Biochemist: The target is the manganese transport regulator from the Terrabacteria group.

Target sequence: MPAEFFTFREYMKKDEDLLTASMEDYLEMIYRLSKDTGFTRINDLAAALNVQPPSATKMVQKLAEAGYVNYERYGIILLSKNGEKRGRTLLERHRVVEDFLNLLGISEEILEETEKIEHTIGARTLNCLADFVNFFKDRPDLVRQFEAYRKRKREA

Starting minibinder: DDLDELIDKFERAIRQERRRNGLSRSAFREILREYLKQADGKGFDEDEVLAGVFEVIDEFLAEDQ

Predicted structure:
């Protein structure tokens, strides 16, 4: 049985796509900060992630080595084509998970709860969640039925 | 060596590329990189170099809105 039991870290090693959860958070934030102007700055990124600039620099350098960003003079950070594609995918993933939690009636601490889930689910699960969210968006009567079911449970 | 001239050159490059080809994100990044490269090592104040970038970008974002 030991050979079939893996820790969470060991399950994540199977996916060698070059990005840790921390790297994904950085790339998603770079995408968010870059949308309007086409670039972001190391100091703006560090502030947005609530980290120190040297820590942000180290992670940005890792993303650059992986081919997702270009770290330019004056602390300018530019997304590569691959960085844009991956950053968009990460933002879309974040939104799917957030929308799912909203449908469950979770509104307090939704950002924290979304962050806990989004890095650990695989693409197949994410696609199913997206389908579920979209199904409910077209069916507000089902959302109301779910809420009524939950109210009956709480009152019982 | 005048920073105002480099900023003007940067703005003109952006404007010309938008007129010709519609200013893709890729083209914007290359023009920005060239500006930063030309400003590098000339003793310009870093905050002023960056302010030049934001002035050009704010102008074009406002015009596109």
């Amino acid at each position: 049985m030991p050979a079939e039991f893996f820790t969470f870290r060991e399950y994540m090693k199977k996916d060698e796509d070059l990005l840790t959860a921390s790297m994904e958070d950085y790339l998603e934030m770079i995408y968010r900060l870059s949308k309007d102007t086409g670039f972001t700055r190391i100091n703006d990124l560090a502030a947005a992630l609530n980290v120190q600039p040297p820590s942000a620099t180290k992670m940005v350098q890792k993303l650059a080595e992986a081919g997702y960003v270009n770290y330019e003079r004056y602390g300018i950070i530019l997304l590569s084509k691959n960085g844009e594609k991956r950053g968009r995918t990460l933002l879309e993933r974040h939104r799917v998970v957030e929308d799912f939690l909203n449908l469950l009636g979770i509104s307090e601490e939704i950002l924290e709860e979304t962050e806990k889930i989004e890095h650990t689910i695989g693409a197949r699960t994410l696609n199913c969640l997206a389908d579920f969210v979209n199904f409910f968006k077209d069916r507000p009567d089902l959302v109301r039925q779910f809420e009524a079911y939950r109210k009956r449970k709480r009152e019982a | 060596d005048d920073l105002d001239e480099l900023i003007d050159k940067f703005e003109r490059a952006i404007r010309q590329e938008r007129r010709r080809n519609g200013l893709s994100r890729s083209a914007f990044r290359e023009i920005l990189r060239e500006y930063l490269k030309q400003a590098d090592g000339k003793g310009f104040d870093e905050d002023e170099v960056l302010a030049g970038v934001f002035e050009v970008i704010d102008e074009f974002l406002a015009e596109d809105q």

Structural biologist: Every structure and every effect on binding here is computed rather than measured.

Biochemist: In the binder's third helix, E46 rests against target Y74. Is E46I expected to increase affinity?

Structural biologist: No, a decrease is expected, and the binder can't be placed reliably. Isoleucine, being nonpolar and branched near the backbone, may be a poor substitute for flexible, polar glutamate here.

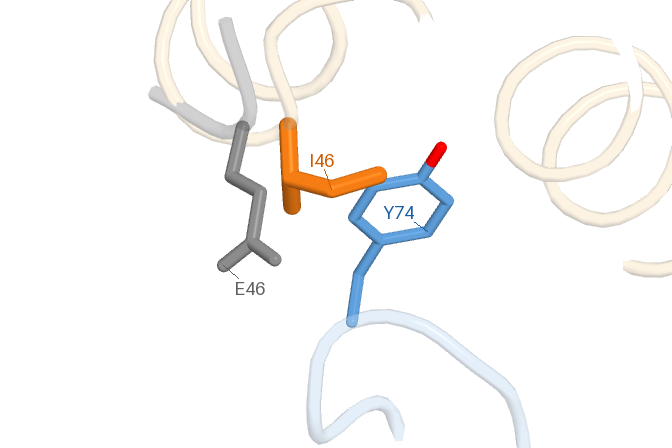
E46I beside target Y74, overlaid on the earlier pose, with the old side chain gray, the new one orange and the target blue. Each close-up shows one of several predicted models, with close polar atoms joined by dashes; a bond that most other predictions lack is treated as absent in the text.

Biochemist: Binder L23, in a loop, has no lasting target contact, while L50 in helix 3 touches target Y74 and I76. Does L23P/L50V make a better binder in the predictions?

Structural biologist: Yes, it does, and this becomes the working design. P23 stays off the target. V50 keeps target Y74 and trades I76 for R41, while binder L32 picks up I76. The smaller valine may let the helices settle differently, or proline may stiffen the loop; the effects can't be separated.

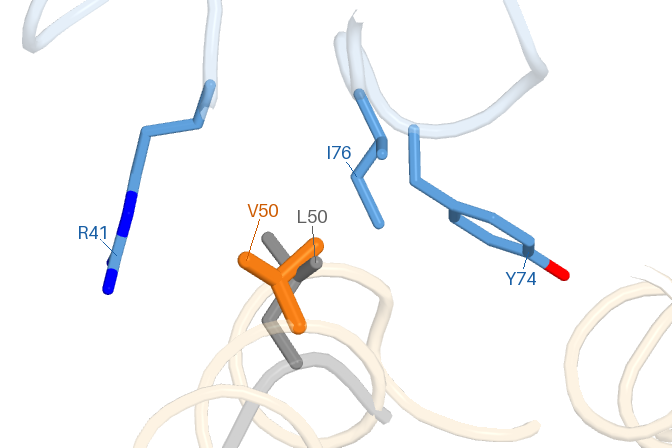
L50V with target R41, Y74 and I76.

Biochemist: In binder helix 2, R29 touches target L78 and hydrogen-bonds to the L79 backbone, and A39 grazes target Y74. Is R29F/A39L a predicted downgrade?

Structural biologist: Yes, a large one, with no dependable binding arrangement. Phenylalanine has no side-chain hydrogen bond to offer, and leucine may crowd target Y74. Either could be responsible.

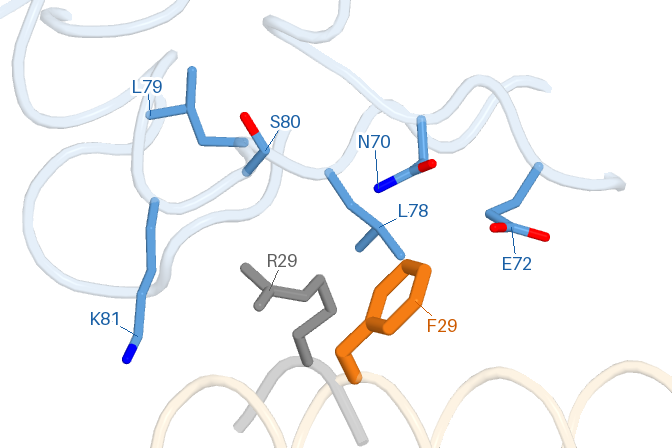
R29F with target E72, L78 and L79.

Biochemist: Binder L32 lies against target F39 and I76, and F54 against target F39, T40, R41 and I76. Is L32I/F54Y expected to enhance or reduce affinity?

Structural biologist: It's expected to reduce it. I32 keeps target F39 but exchanges I76 for L78. Y54 keeps target F39 and R41 and hydrogen-bonds to D44. Both positions let go of target I76, and binder R25 loses its salt bridge to target E84, so perhaps the new bond doesn't repay those losses.

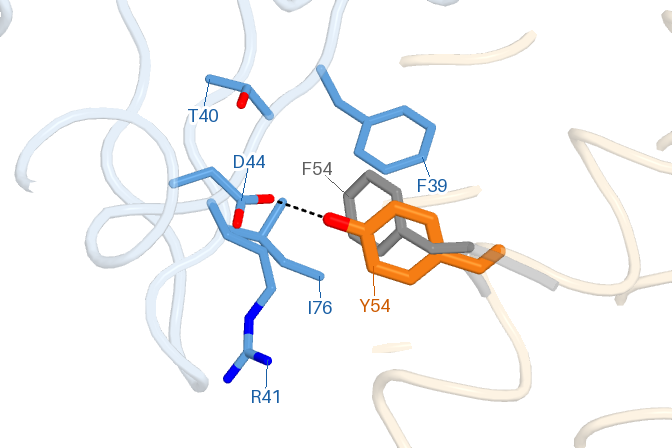
F54Y with target F39, R41, D44 and I76.

Biochemist: Binder L32 covers target F39 and I76, and L36, a turn along, meets target Y74 and I76. Does L32R/L36E strengthen the modelled hold on the target?

Structural biologist: No, predicted binding gets much weaker, and no convincing complex emerges. Both swaps put charges against a hydrophobic patch, where shedding water is probably too costly.

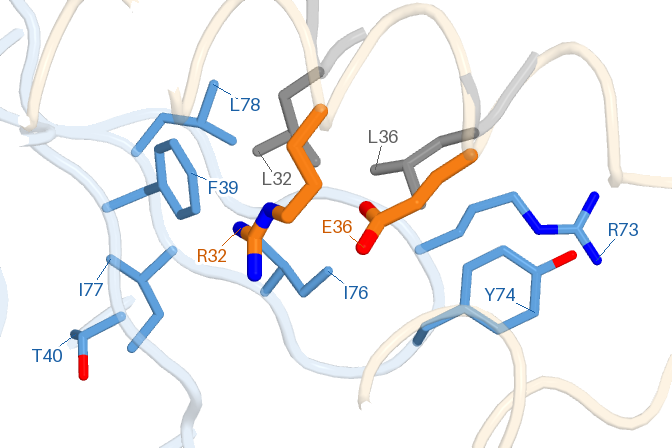
L32R and L36E overlaid on the earlier pose, with target F39, Y74 and I76.

Biochemist: Back to binder E46, next to target Y74. Going by the predictions, is E46Q something I'd regret ordering?

Structural biologist: Not really; predicted binding is about unchanged, and we keep E46. Glutamine still touches target Y74. Given the isoleucine result, a long polar side chain seems to matter more than the charge.

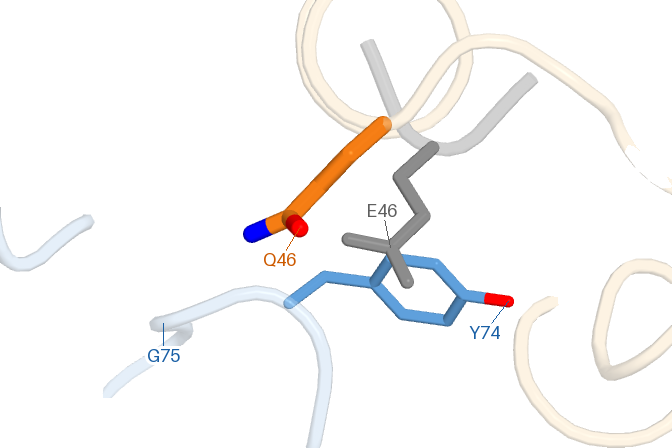
E46Q with target Y74 and G75.

Biochemist: Binder F54 spans target F39, T40, R41 and I76. Is F54Q expected to raise affinity?

Structural biologist: No, little change is expected, so F54 stays. Q54 touches target T37 and F39, binder V50 takes up target I76, and binder A39 gains a backbone hydrogen bond to target Y74, while binder R25 loses some contacts. Those adjustments may offset the missing ring.

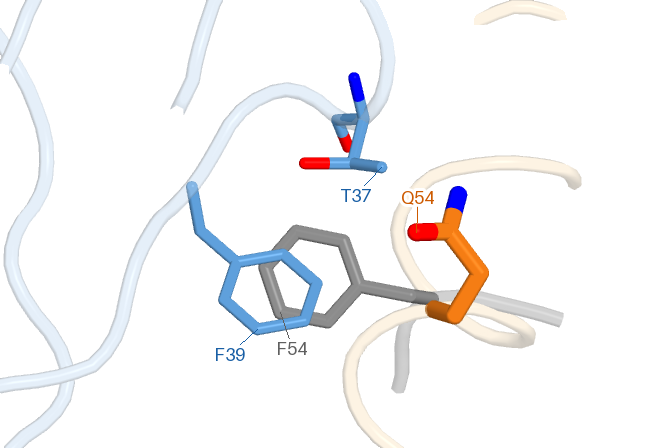
F54Q with target T37 and F39, the old binder overlaid on the new pose.

Biochemist: In binder helix 2, R25 hydrogen-bonds to the backbone of target K35 and D36, lies along that loop and forms a salt bridge with target E84. Does R25L give a better binder in the model?

Structural biologist: No, a worse one, whose position on the target is uncertain. Leucine can't make those polar interactions and presumably brings nothing in exchange.

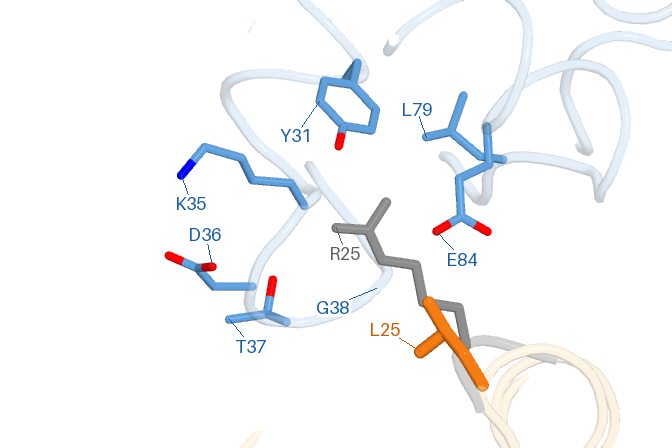
R25L with target K35, D36, T37 and E84.

Biochemist: Binder L32 and F54 both contact target F39 and I76. Should L32M/F54M be considered a predicted downgrade?

Structural biologist: Yes, a downgrade, without a trustworthy placement. Methionine is hydrophobic too, so greasiness alone seems insufficient. Its flexibility may be a cost, though I can't say at which position.

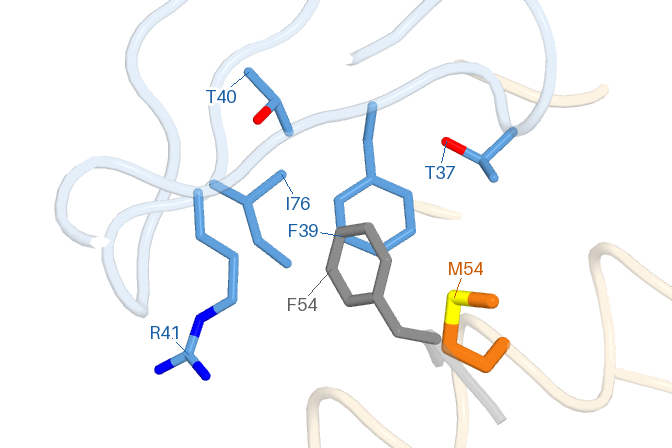
F54M with target F39, R41 and I76.

Biochemist: D40, in the loop between binder helices 2 and 3, forms a salt bridge with target R73, and binder F54 sits against target F39, T40, R41 and I76. Which way is D40F/F54E expected to move affinity?

Structural biologist: Sharply down, and the complex is no longer well defined. The pair removes a salt-bridge partner and brings a charge toward hydrophobic target F39. Both are plausible costs.

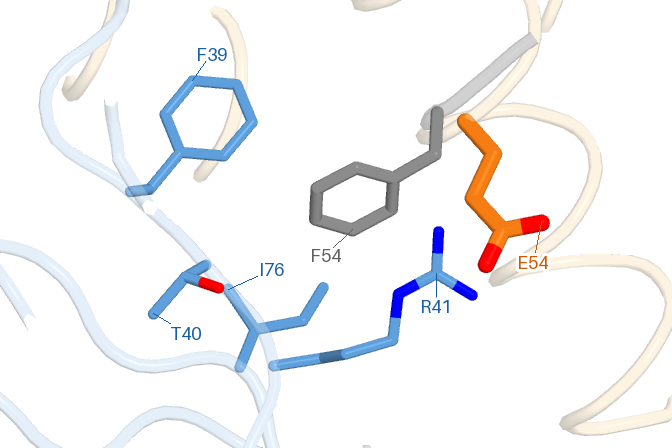
F54E overlaid on the earlier pose, with target F39, T40, R41 and I76.

Biochemist: Binder L36 nestles against target Y74 and I76. Does L36Y tighten the predicted grip?

Structural biologist: No, modelled binding gets far weaker, with no reliable fit. This swap comes alone, so position 36 itself is sensitive. Tyrosine's bulk and hydroxyl probably don't suit a space that accommodates leucine.

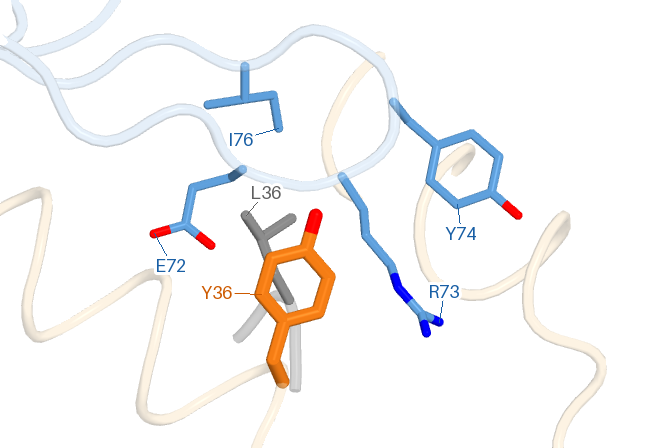
L36Y with target E72, R73, Y74 and I76.

Biochemist: In binder helix 2, R33 hydrogen-bonds to target N70 and forms a salt bridge with target E72. On predicted binding, would I regret R33W?

Structural biologist: Not really; it's about level, and R33 stays. Tryptophan hydrogen-bonds to target E72 and leans on L78, while binder R29 loses its bond to the target L79 backbone. The gains and losses seem to cancel.

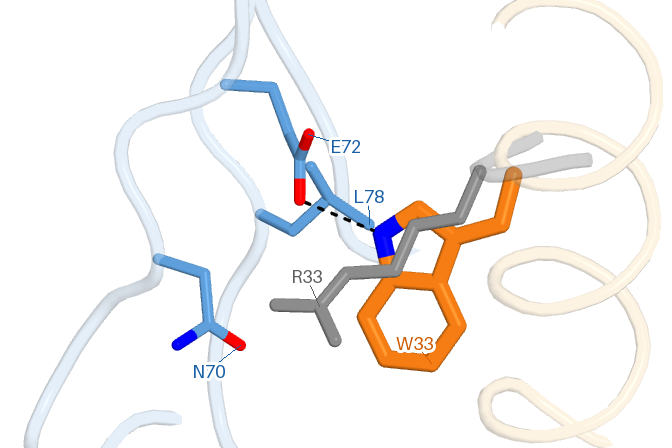
R33W with target N70, E72 and L78.

Biochemist: Binder R25 engages the target loop from K35 to G38, plus E84, whereas A51 in binder helix 3 has no regular target partner. Is R25P/A51D expected to increase affinity?

Structural biologist: Yes, an increase is expected, and both swaps enter the working design. P25 only brushes the arginine's former partners, D51 forms a salt bridge with target R41, and binder R29 gains contact with target G38. Since leucine at 25 fared worse, the new bridge may be compensating, or proline may suit the start of the helix. Neither swap is tested alone.

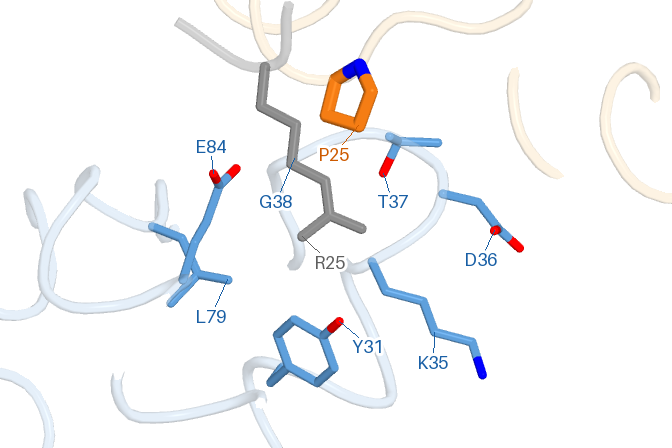
R25P with target K35, D36, T37, G38 and E84.

Biochemist: Binder D40 still pairs with target R73, and F54 now touches target F39, T40 and R41. Does D40Y/F54Q make a better binder by prediction?

Structural biologist: No, a much worse one that can't be positioned with any certainty. F54Q alone was neutral, which casts suspicion on losing the D40 salt bridge, although that comparison used an earlier working design.

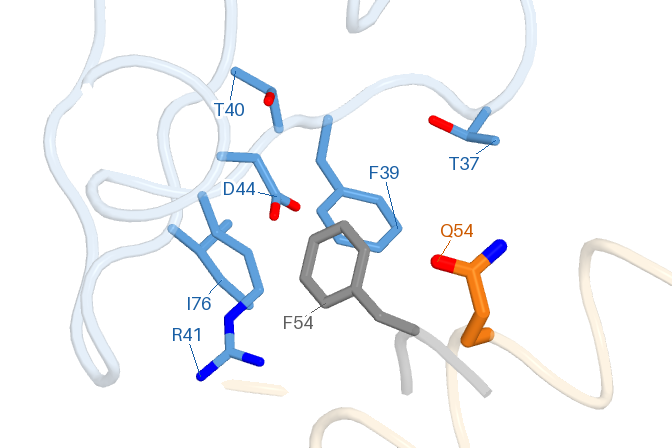
F54Q with target T37, F39, T40 and R41.

Biochemist: Binder R29 now touches target G38 and L78 and forms a salt bridge with target E84. Is R29Q a step down in the predictions?

Structural biologist: No, an upgrade, and it joins the working design. Glutamine gives up the bridge but keeps the other contacts and hydrogen-bonds to the backbone of target G38 and L79. Its amide can both donate and accept, which probably suits those backbone groups. Phenylalanine could do neither.

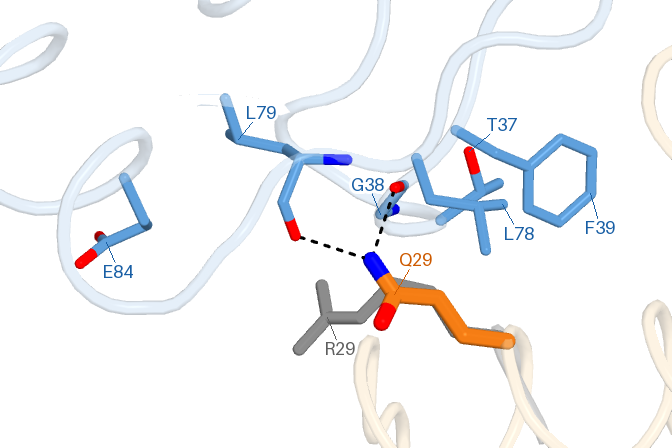
R29Q with target G38, L78, L79 and E84.

Biochemist: Late in binder helix 3, I57 touches target T37 and F39, and L61 touches T37. Is I57T/L61Y expected to be affinity-enhancing or affinity-reducing?

Structural biologist: Neither is expected, so the working design stands. T57 keeps the same partners, and Y61 keeps target T37 and adds D36. This edge of the interface seems to tolerate more polar side chains.

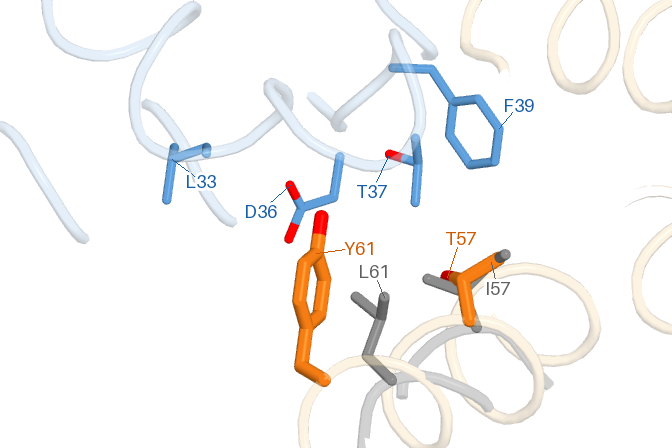
I57T and L61Y with target D36, T37 and F39.

Biochemist: Binder L32 remains against target F39 and I76. Does L32F strengthen modelled binding?

Structural biologist: No, it's predicted to weaken, so leucine stays. F32 keeps both partners, and binder V50 and F54 gain target I76, but binder V53 loses target F39 and binder I57 loses target T37. The larger ring may nudge the far end of helix 3 away.

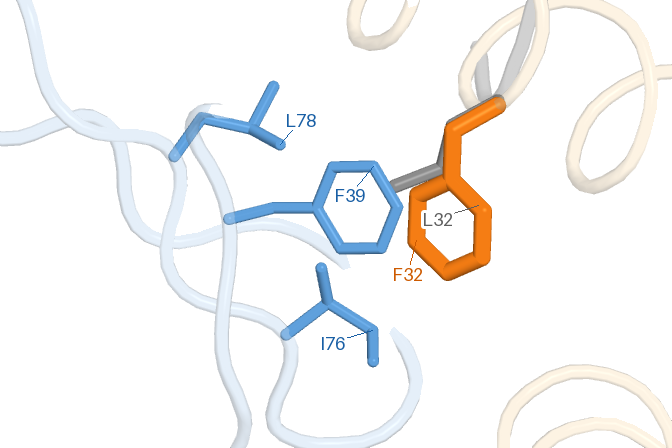
L32F with target F39, I76 and L78.

Biochemist: Which design comes out best overall?

Structural biologist: The one carrying L23P/R25P/R29Q/L50V/A51D. It's predicted to bind far better than the starting design, with a confidently modelled interface.

Final sequence: DDLDELIDKFERAIRQERRRNGPSPSAFQEILREYLKQADGKGFDEDEVVDGVFEVIDEFLAEDQ

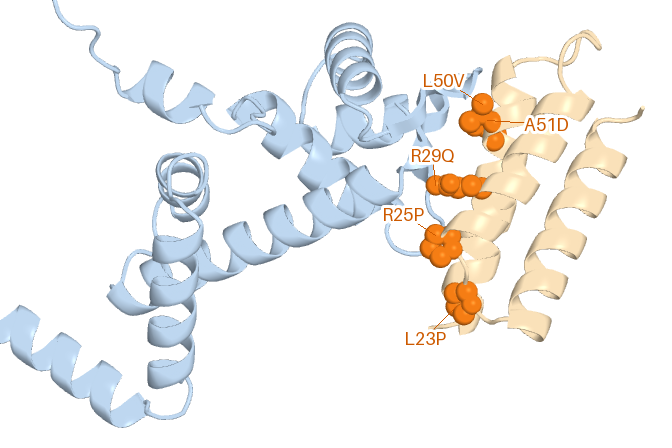
The final complex, with the target pale blue, the binder pale orange and the side chains that differ from the start as orange spheres.

Biochemist: So what does this target want from a binder?

Structural biologist: The predictions favor closely fitted hydrophobic side chains over target F39, Y74 and I76. Leucine looks best at binder positions 32 and 36, where every design with a replacement fares worse, though only L32F and L36Y are tested alone. Binder V49, V50, V53, F54 and I57 complete that surface.

Around it, they favor polar partners: binder Q29 for the backbone of target G38 and L79, D40 for target R73, D51 for target R41, and glutamate or glutamine at binder 46 beside target Y74. D51, like P23, P25 and V50, is supported only as part of a pair. There is some latitude at binder 33, 57 and 61, and glutamine is tolerated at 54 in one setting.

They argue against charges or larger rings at binder 32 and 36, leucine at 25 and isoleucine at 46. Aromatic replacements at 29 and 40 also look risky, though those appear only alongside other swaps.